# Editing a minibinder against a barstar-domain protein

An exposed leucine at the end of a helix marked this site on the target, a barstar (barnase inhibitor) domain-containing protein from Pseudomonadota. An acidic loop followed it, and a neighboring helix presented a tryptophan and an aspartate. All structures and outcomes here were computed rather than measured, so real binding may differ.

Target sequence: MMIVLDGLTISSEQEFHEKIAIAFSVTDFYGNNLNALWDLLSAGVERPIDLIWKDSESSQKDMGDSFSKIIKIFERTKQQDVSLGLEEKFNYYLE

Starting 93-residue minibinder: SFLLKRMTDKEKFRIFKLVVKGAKVVVRELAEEYGIEQEDFEDEEDFVQLVFEGLLEHEEYFSEIYSELSKLGFNYEEAREIILFGIKVQYMN

Co-folded model of the target and the binder:
């Protein structure tokens, strides 16, 4: 599964969560917060996942600490899959 | 771990989901009933061990996990190691 985020359209944590909920088709129950993101990515969605955040520097500039906290969750999810020894994993790319 | 190599990706993820399901119940109980949080522990492995002990007290969750691991050919000690590892993966950074 390939997920593409357009960083030029994501300037807040709320916008990020809206895009995530649409991308994973979970708009009916996604909590729109960092704990919900961790629950979703860690155990809620099947692998493989390639998440591409295009123009991520624009989002980073606008979102500040929220961007950093999201990236920590992405990295934690990636390392979880490595630790489990999965062949098909969650990976993310900042472009 | 050599034990994880005996499972396919789908089996690993299925077992991990079951472990996480049970562990979340225990962690919530620790916080709400006992005021115990992960950050209270200097050694995160002590927290993981406490969560495992709580899971043993939640027989429905533990039995579901162990039943699936037993079907995959793991004995109790092997299953225990896999469950502890799954808790570590979920809660240790």
């Amino acid at each position: 599964m390939m997920i593409v985020l357009d960083g030029l359209t994501i300037s807040s944590e709320q916008e990020f969560h809206e895009k995530i909920a649409i991308a994973f088709s979970v708009t009916d129950f996604y909590g729109n917060n960092l704990n919900a993101l961790w629950d979703l990515l860690s155990a809620g969605v099947e692998r493989p996942i390639d998440l591409i955040w295009k123009d991520s520097e624009s989002s980073q500039k606008d979102m500040g600490d929220s961007f950093s906290k999201i990236i920590k969750i992405f990295e934690r999810t990636k390392q979880q899959d490595v630790s489990l020894g999965l062949e098909e994993k969650f990976n993310y790319y900042l472009e | 771990s050599f034990l994880l190599k005996r499972m396919t990706d789908k089996e690993k993820f299925r077992i991990f989901k079951l472990v996480v399901k049970g562990a979340k119940v225990v962690v919530r109980e620790l916080a709400e009933e006992y005021g115990i949080e992960q950050e209270d522990f200097e050694d995160e492995e002590d927290f993981v061990q406490l969560v495992f002990e709580g899971l043993l007290e939640h027989e429905e969750y533990f039995s579901e996990i162990y039943s699936e691991l037993s079907k995959l050919g793991f004995n109790y000690e092997e299953a225990r190691e896999i469950i502890l590892f799954g808790i570590k993966v979920q809660y240790m950074n």

That leucine, target L84, met binder L4 from helix 1, F16 from helix 2 and V89 from helix 5. Binder D9 and K12 hydrogen-bonded to the backbone running from L84 into the acidic loop, while binder K24 paired with target D39 and binder Q90 rested on target W38. Each trial edited the best binder so far, called the parent, and was compared with it.

## Trial 1: D9L+Q90R

D9L+Q90R ranked far lower than the starting design. Binder D9 had hydrogen-bonded to the backbone of target E87 and E88, which a leucine side chain cannot do, and Q90 had contacted target W38 and R76. The variant could not be placed reliably on the target, so neither edit could be singled out.

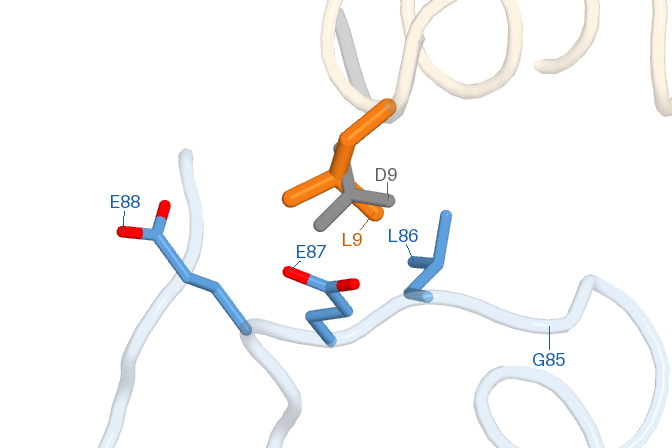
D9L is shown with the old side chain in gray, the new one in orange and target G85, L86, E87 and E88 in blue. Only one of the repeated predictions is pictured each time, with dashes for its possible hydrogen bonds; the text goes by what most predictions agree on, which may be fewer bonds.

## Trial 2: D9A+K17F

D9A+K17F scored far below the parent. Alanine removed the hydrogen-bonding group at binder position 9, while phenylalanine replaced a helix 2 lysine that had only grazed target A43. The modelled complex was too uncertain to explain the loss.

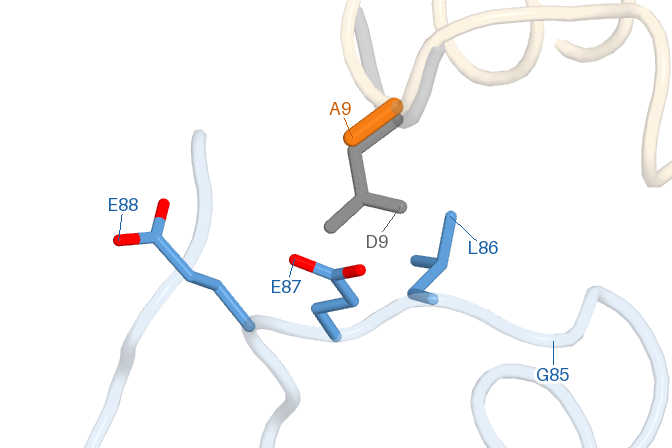
D9A is shown near target G85 to E88, with the variant laid onto the parent's pose.

## Trial 3: D9S

D9S ranked higher and became the parent. Serine kept the hydrogen bond to the backbone of target E87 but gave up the one to E88, and binder F13 now packed against target L86. Aspartate had held a negative charge close to E87, so the gain probably came from relieving repulsion while keeping a small polar group at the loop.

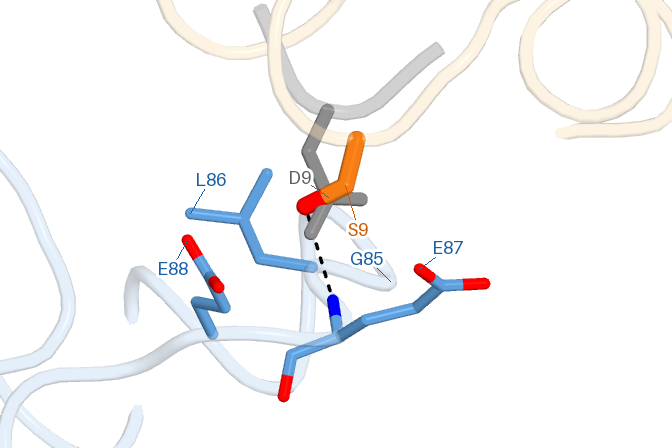
D9S is shown beside target G85, L86, E87 and E88.

## Trial 4: K10R+V20A

Predicted affinity was much lower with K10R+V20A. On binder helix 2, K10 had brushed target E88, and arginine found no lasting partner. Binder V20 had packed against target A43, which alanine scarcely reached. Losing that nonpolar contact may have outweighed contacts gained by binder K12 and F13, though the two edits were not separated.

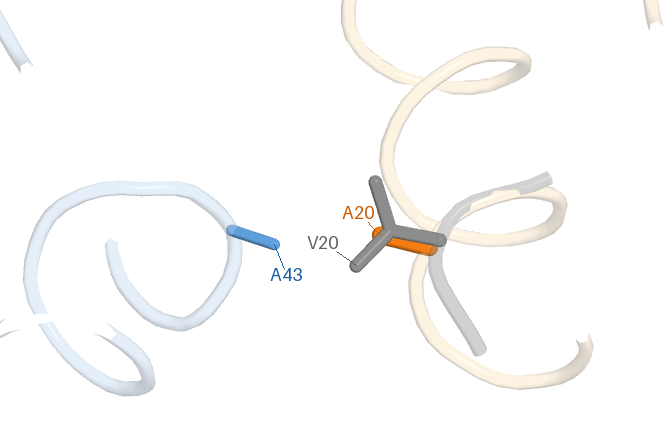
V20A is shown opposite target A43.

## Trial 5: G86M+M92A

G86M+M92A was computed to be strongly favorable, and both edits were carried forward. Binder G86 in helix 5 had made no consistent contact, whereas methionine reached target L84, and binder V89 gained packing against target S83. Binder loop position 92 had no stable contact before or after. Fuller burial of the exposed leucine was the likeliest explanation, although a contribution from M92A could not be excluded.

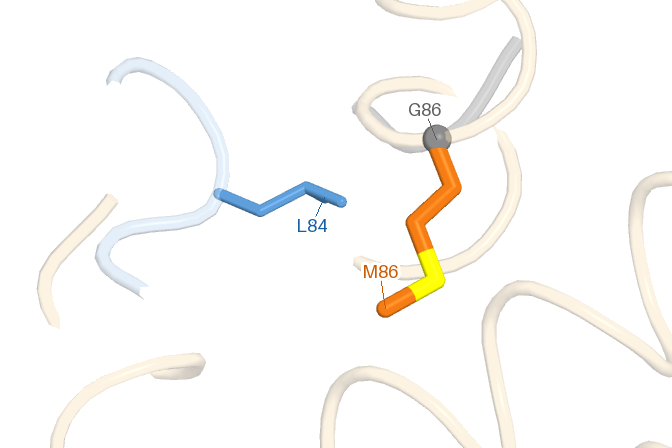
G86M is shown next to target L84.

## Trial 6: F16Y+F85Y

F16Y+F85Y ranked much lower than the parent. Binder Y16 still packed against target Q80 and L84 and added a hydrogen bond to Q80. Binder Y85 bonded to the backbone of target S83, which phenylalanine had only skimmed, while binder V89 lost its S83 contact. New hydrogen bonds need not repay the cost of taking a hydroxyl out of water, and that may have applied at either position.

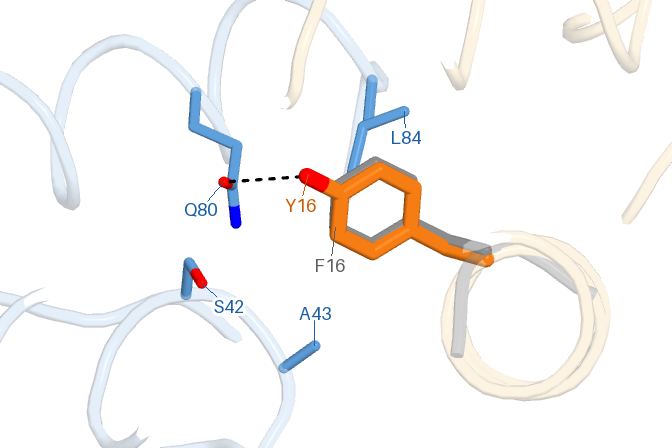
F16Y is shown among target S42, A43, Q80 and L84.

## Trial 7: K12R+Q90H

K12R+Q90H scored above the parent and replaced it. Binder K12 had bonded to the backbone of target G85 and leaned on L86; arginine gave up that packing and bonded to the backbones of both L84 and G85. Binder H90 kept glutamine's packing against target W38 and its backbone hydrogen bond to R76, and added a bond to Q80. Either new polar contact could have helped.

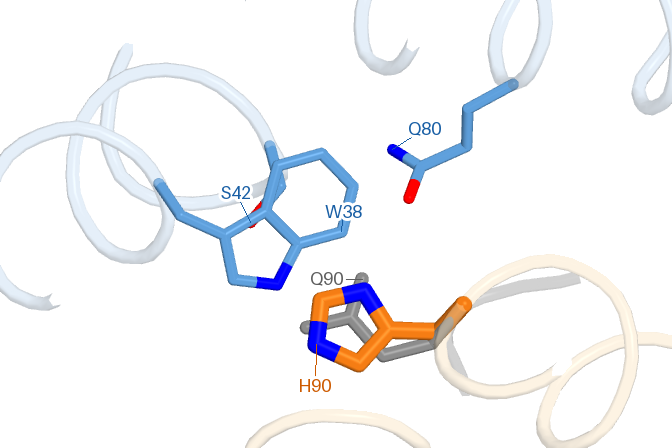
Q90H is shown with target W38, S42 and Q80.

## Trial 8: S9H+H90N

S9H+H90N was computed to be strongly unfavorable. Binder H9 kept serine's contacts with target E87 and also reached G85 and L86. Binder N90 retained the bonds to target R76 and Q80 but no longer lay against W38. Lost aromatic packing or extra bulk at the loop may have been responsible, and a new contact between binder N93 and target R76 did not compensate.

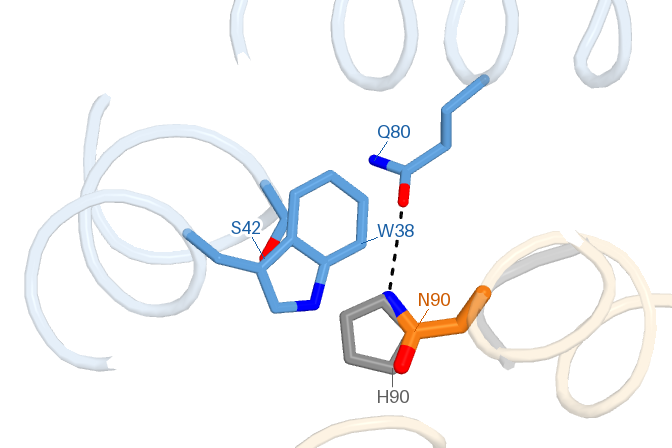
H90N is shown with target W38, S42 and Q80.

## Trial 9: F16V+K24L

With F16V+K24L, predicted affinity was far lower. Valine at binder position 16 still touched target L84 but lost Q80, and leucine at 24 could not continue the salt bridge to target D39. Each edit removed a plausible support for helix 2, and the design fell despite a new hydrogen bond from binder H90 to target W38.

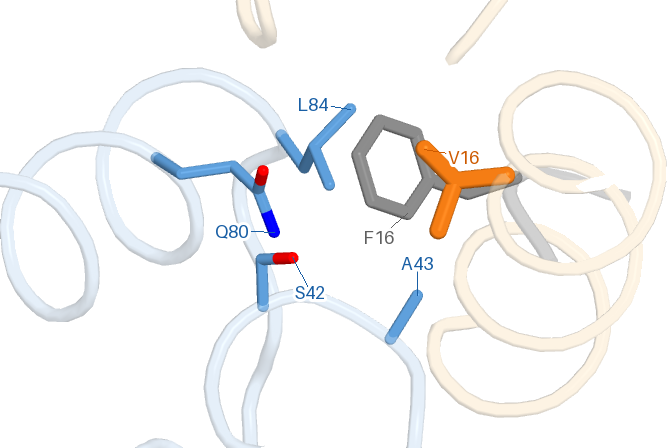
F16V is shown among target S42, A43, Q80 and L84.

## Trial 10: S9Y+R12Y

S9Y+R12Y scored far below the parent. Binder S9 and R12 had together hydrogen-bonded to the backbone of target L84, G85 and E87. Two bulky rings may have fitted poorly there, but the prediction gave no dependable arrangement in which to check this.

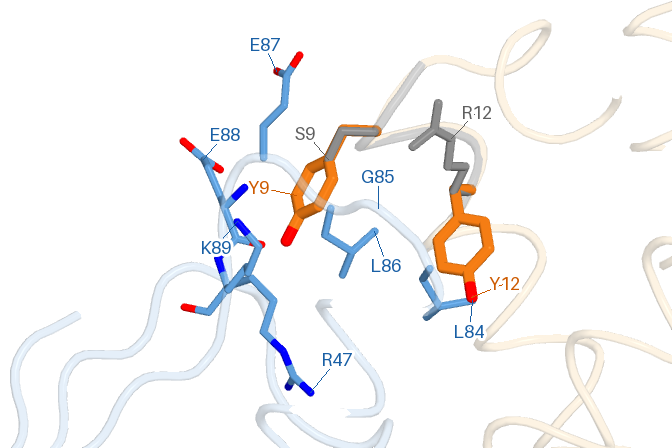
S9Y+R12Y is shown near target R47 and L84 to K89, with the variant laid onto the parent's pose.

## Trial 11: F85Y

F85Y ranked about level with the parent and was not kept. Tyrosine again turned a glancing contact with target S83 into a hydrogen bond to its backbone, with no evident benefit. This pointed to F16Y as the costly edit in trial 6, although the parent had changed in between.

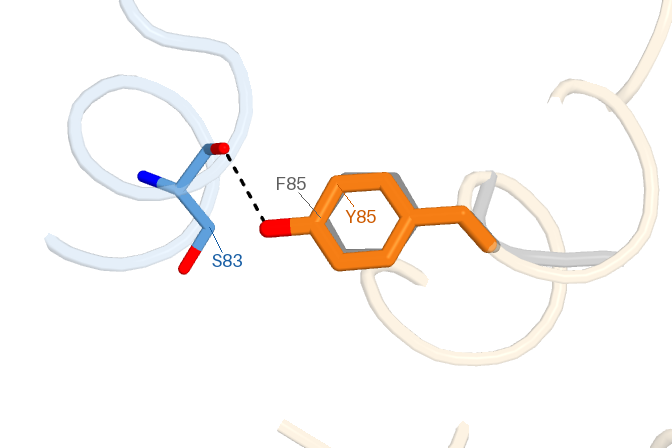
F85Y is shown beside target S83.

## Trial 12: S9D+H90Q

S9D+H90Q, which restored two starting residues, ranked far lower. Binder D9 regained its bond to the backbone of target E88 but again brought negative charge near E87. Binder Q90 bonded to target S42 instead of Q80. Packing also lapsed between binder F13 and target L86, and between binder V89 and target S83. The result fitted the repulsion inferred in trial 3, with glutamine's share unknown.

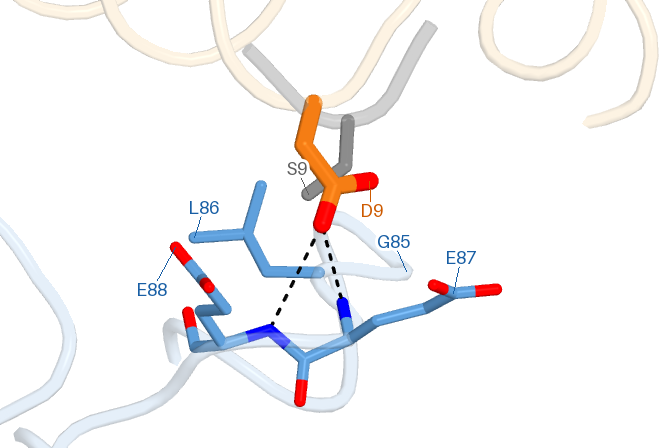
S9D is shown beside target G85, L86, E87 and E88.

## Trial 13: V89N

V89N was computed to be unfavorable. Binder V89 had packed against target Q80, S83 and L84; asparagine hydrogen-bonded to the Q80 backbone and to S83 but lost L84. This single edit suggested that nonpolar cover for the leucine was worth more than polar bonds to its neighbors.

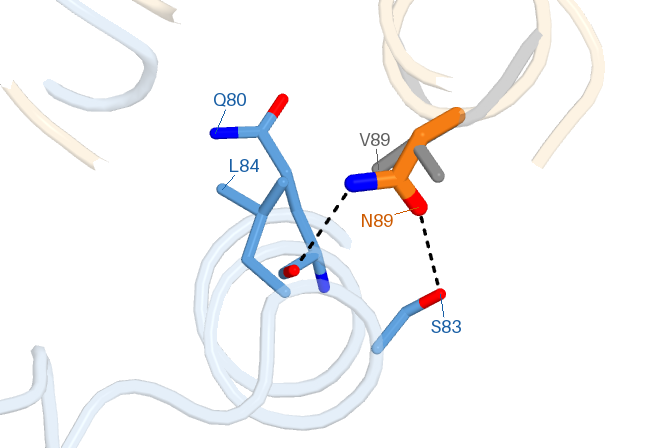
V89N is shown against target Q80, S83 and L84.

## Trial 14: F16E

Predicted affinity was much lower for F16E. Glutamate kept contact with target L84 but lost the ring's packing against Q80. It probably paid both for covering less surface and for placing a charge beside a hydrophobic side chain.

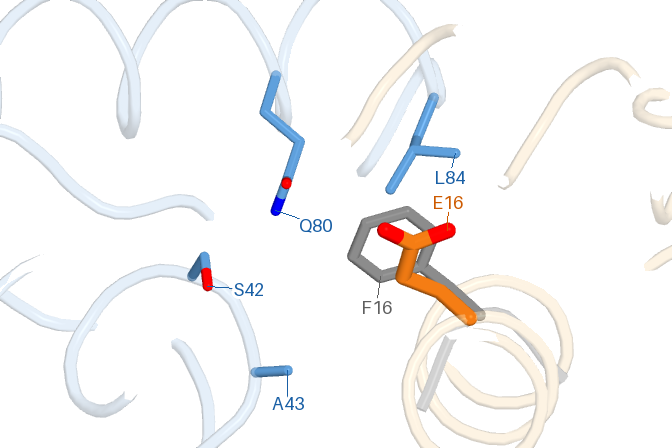
F16E is shown among target S42, A43, Q80 and L84.

## Trial 15: K10N+M86W

K10N+M86W scored below the parent. Binder position 10 had no persistent target contact with either residue. Tryptophan packed against target L84 as methionine had, but binder L4 lost its own contact with that leucine. The large ring may have crowded the cluster, though an effect of K10N remained possible.

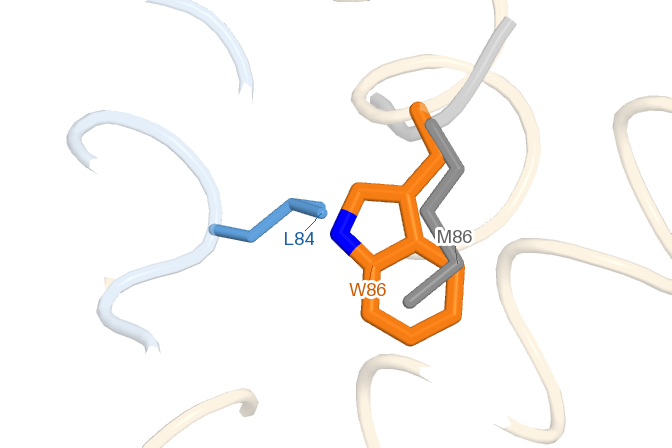
M86W is shown next to target L84.

## Trial 16: S9I+M86L

S9I+M86L ranked far lower than the parent. Binder I9 lay against target L86 and E87 but lacked serine's hydrogen bond. Leucine at binder position 86, shorter than methionine and branched, hardly reached target L84. Either loss could have accounted for the drop.

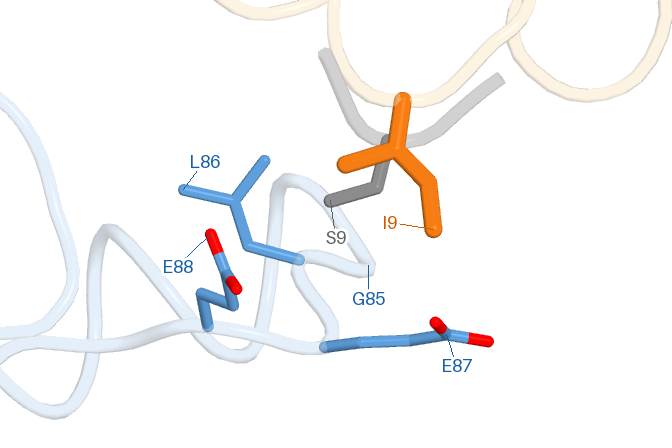
S9I is shown beside target G85, L86, E87 and E88.

## The final design

The best design was the one made in trial 7. It carried D9S+K12R+G86M+Q90H+M92A and ranked far higher than the start, with a confidently predicted interface.

Final sequence: SFLLKRMTSKERFRIFKLVVKGAKVVVRELAEEYGIEQEDFEDEEDFVQLVFEGLLEHEEYFSEIYSELSKLGFNYEEAREIILFMIKVHYAN

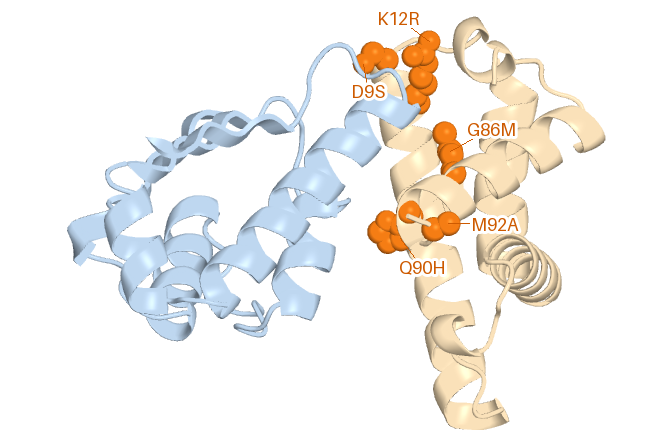
The whole final complex is shown with the target in pale blue, the binder in pale orange and the side chains that differ from the start as orange spheres.

## What the predictions favored

The predictions favored a fitted nonpolar cover for target L84, formed by binder L4, F16, M86 and V89. Single edits supported phenylalanine at 16 and valine at 89. Paired edits suggested a long, flexible side chain at 86.

Along the target's acidic loop, the preferred binder residues bonded to backbone: small, neutral serine at 9 and, less certainly, arginine at 12. Histidine at binder position 90 combined packing against target W38 with a bond to Q80. Binder V20 on target A43 and the salt bridge from binder K24 to target D39 also appeared worth keeping, though these, like position 90, were edited only in pairs. Binder F13 against target E46, R47 and L86, and binder K17 paired with E46, completed the modelled interface.

The predictions argued against negative charge near target E87, polar replacements around L84, and shorter side chains that fell out of contact. Every variant with a bulky or nonpolar residue at binder position 9 also ranked far lower, always alongside a second edit. Added hydrogen bonds were favored only in a design that kept the packing around target L84 and W38 intact.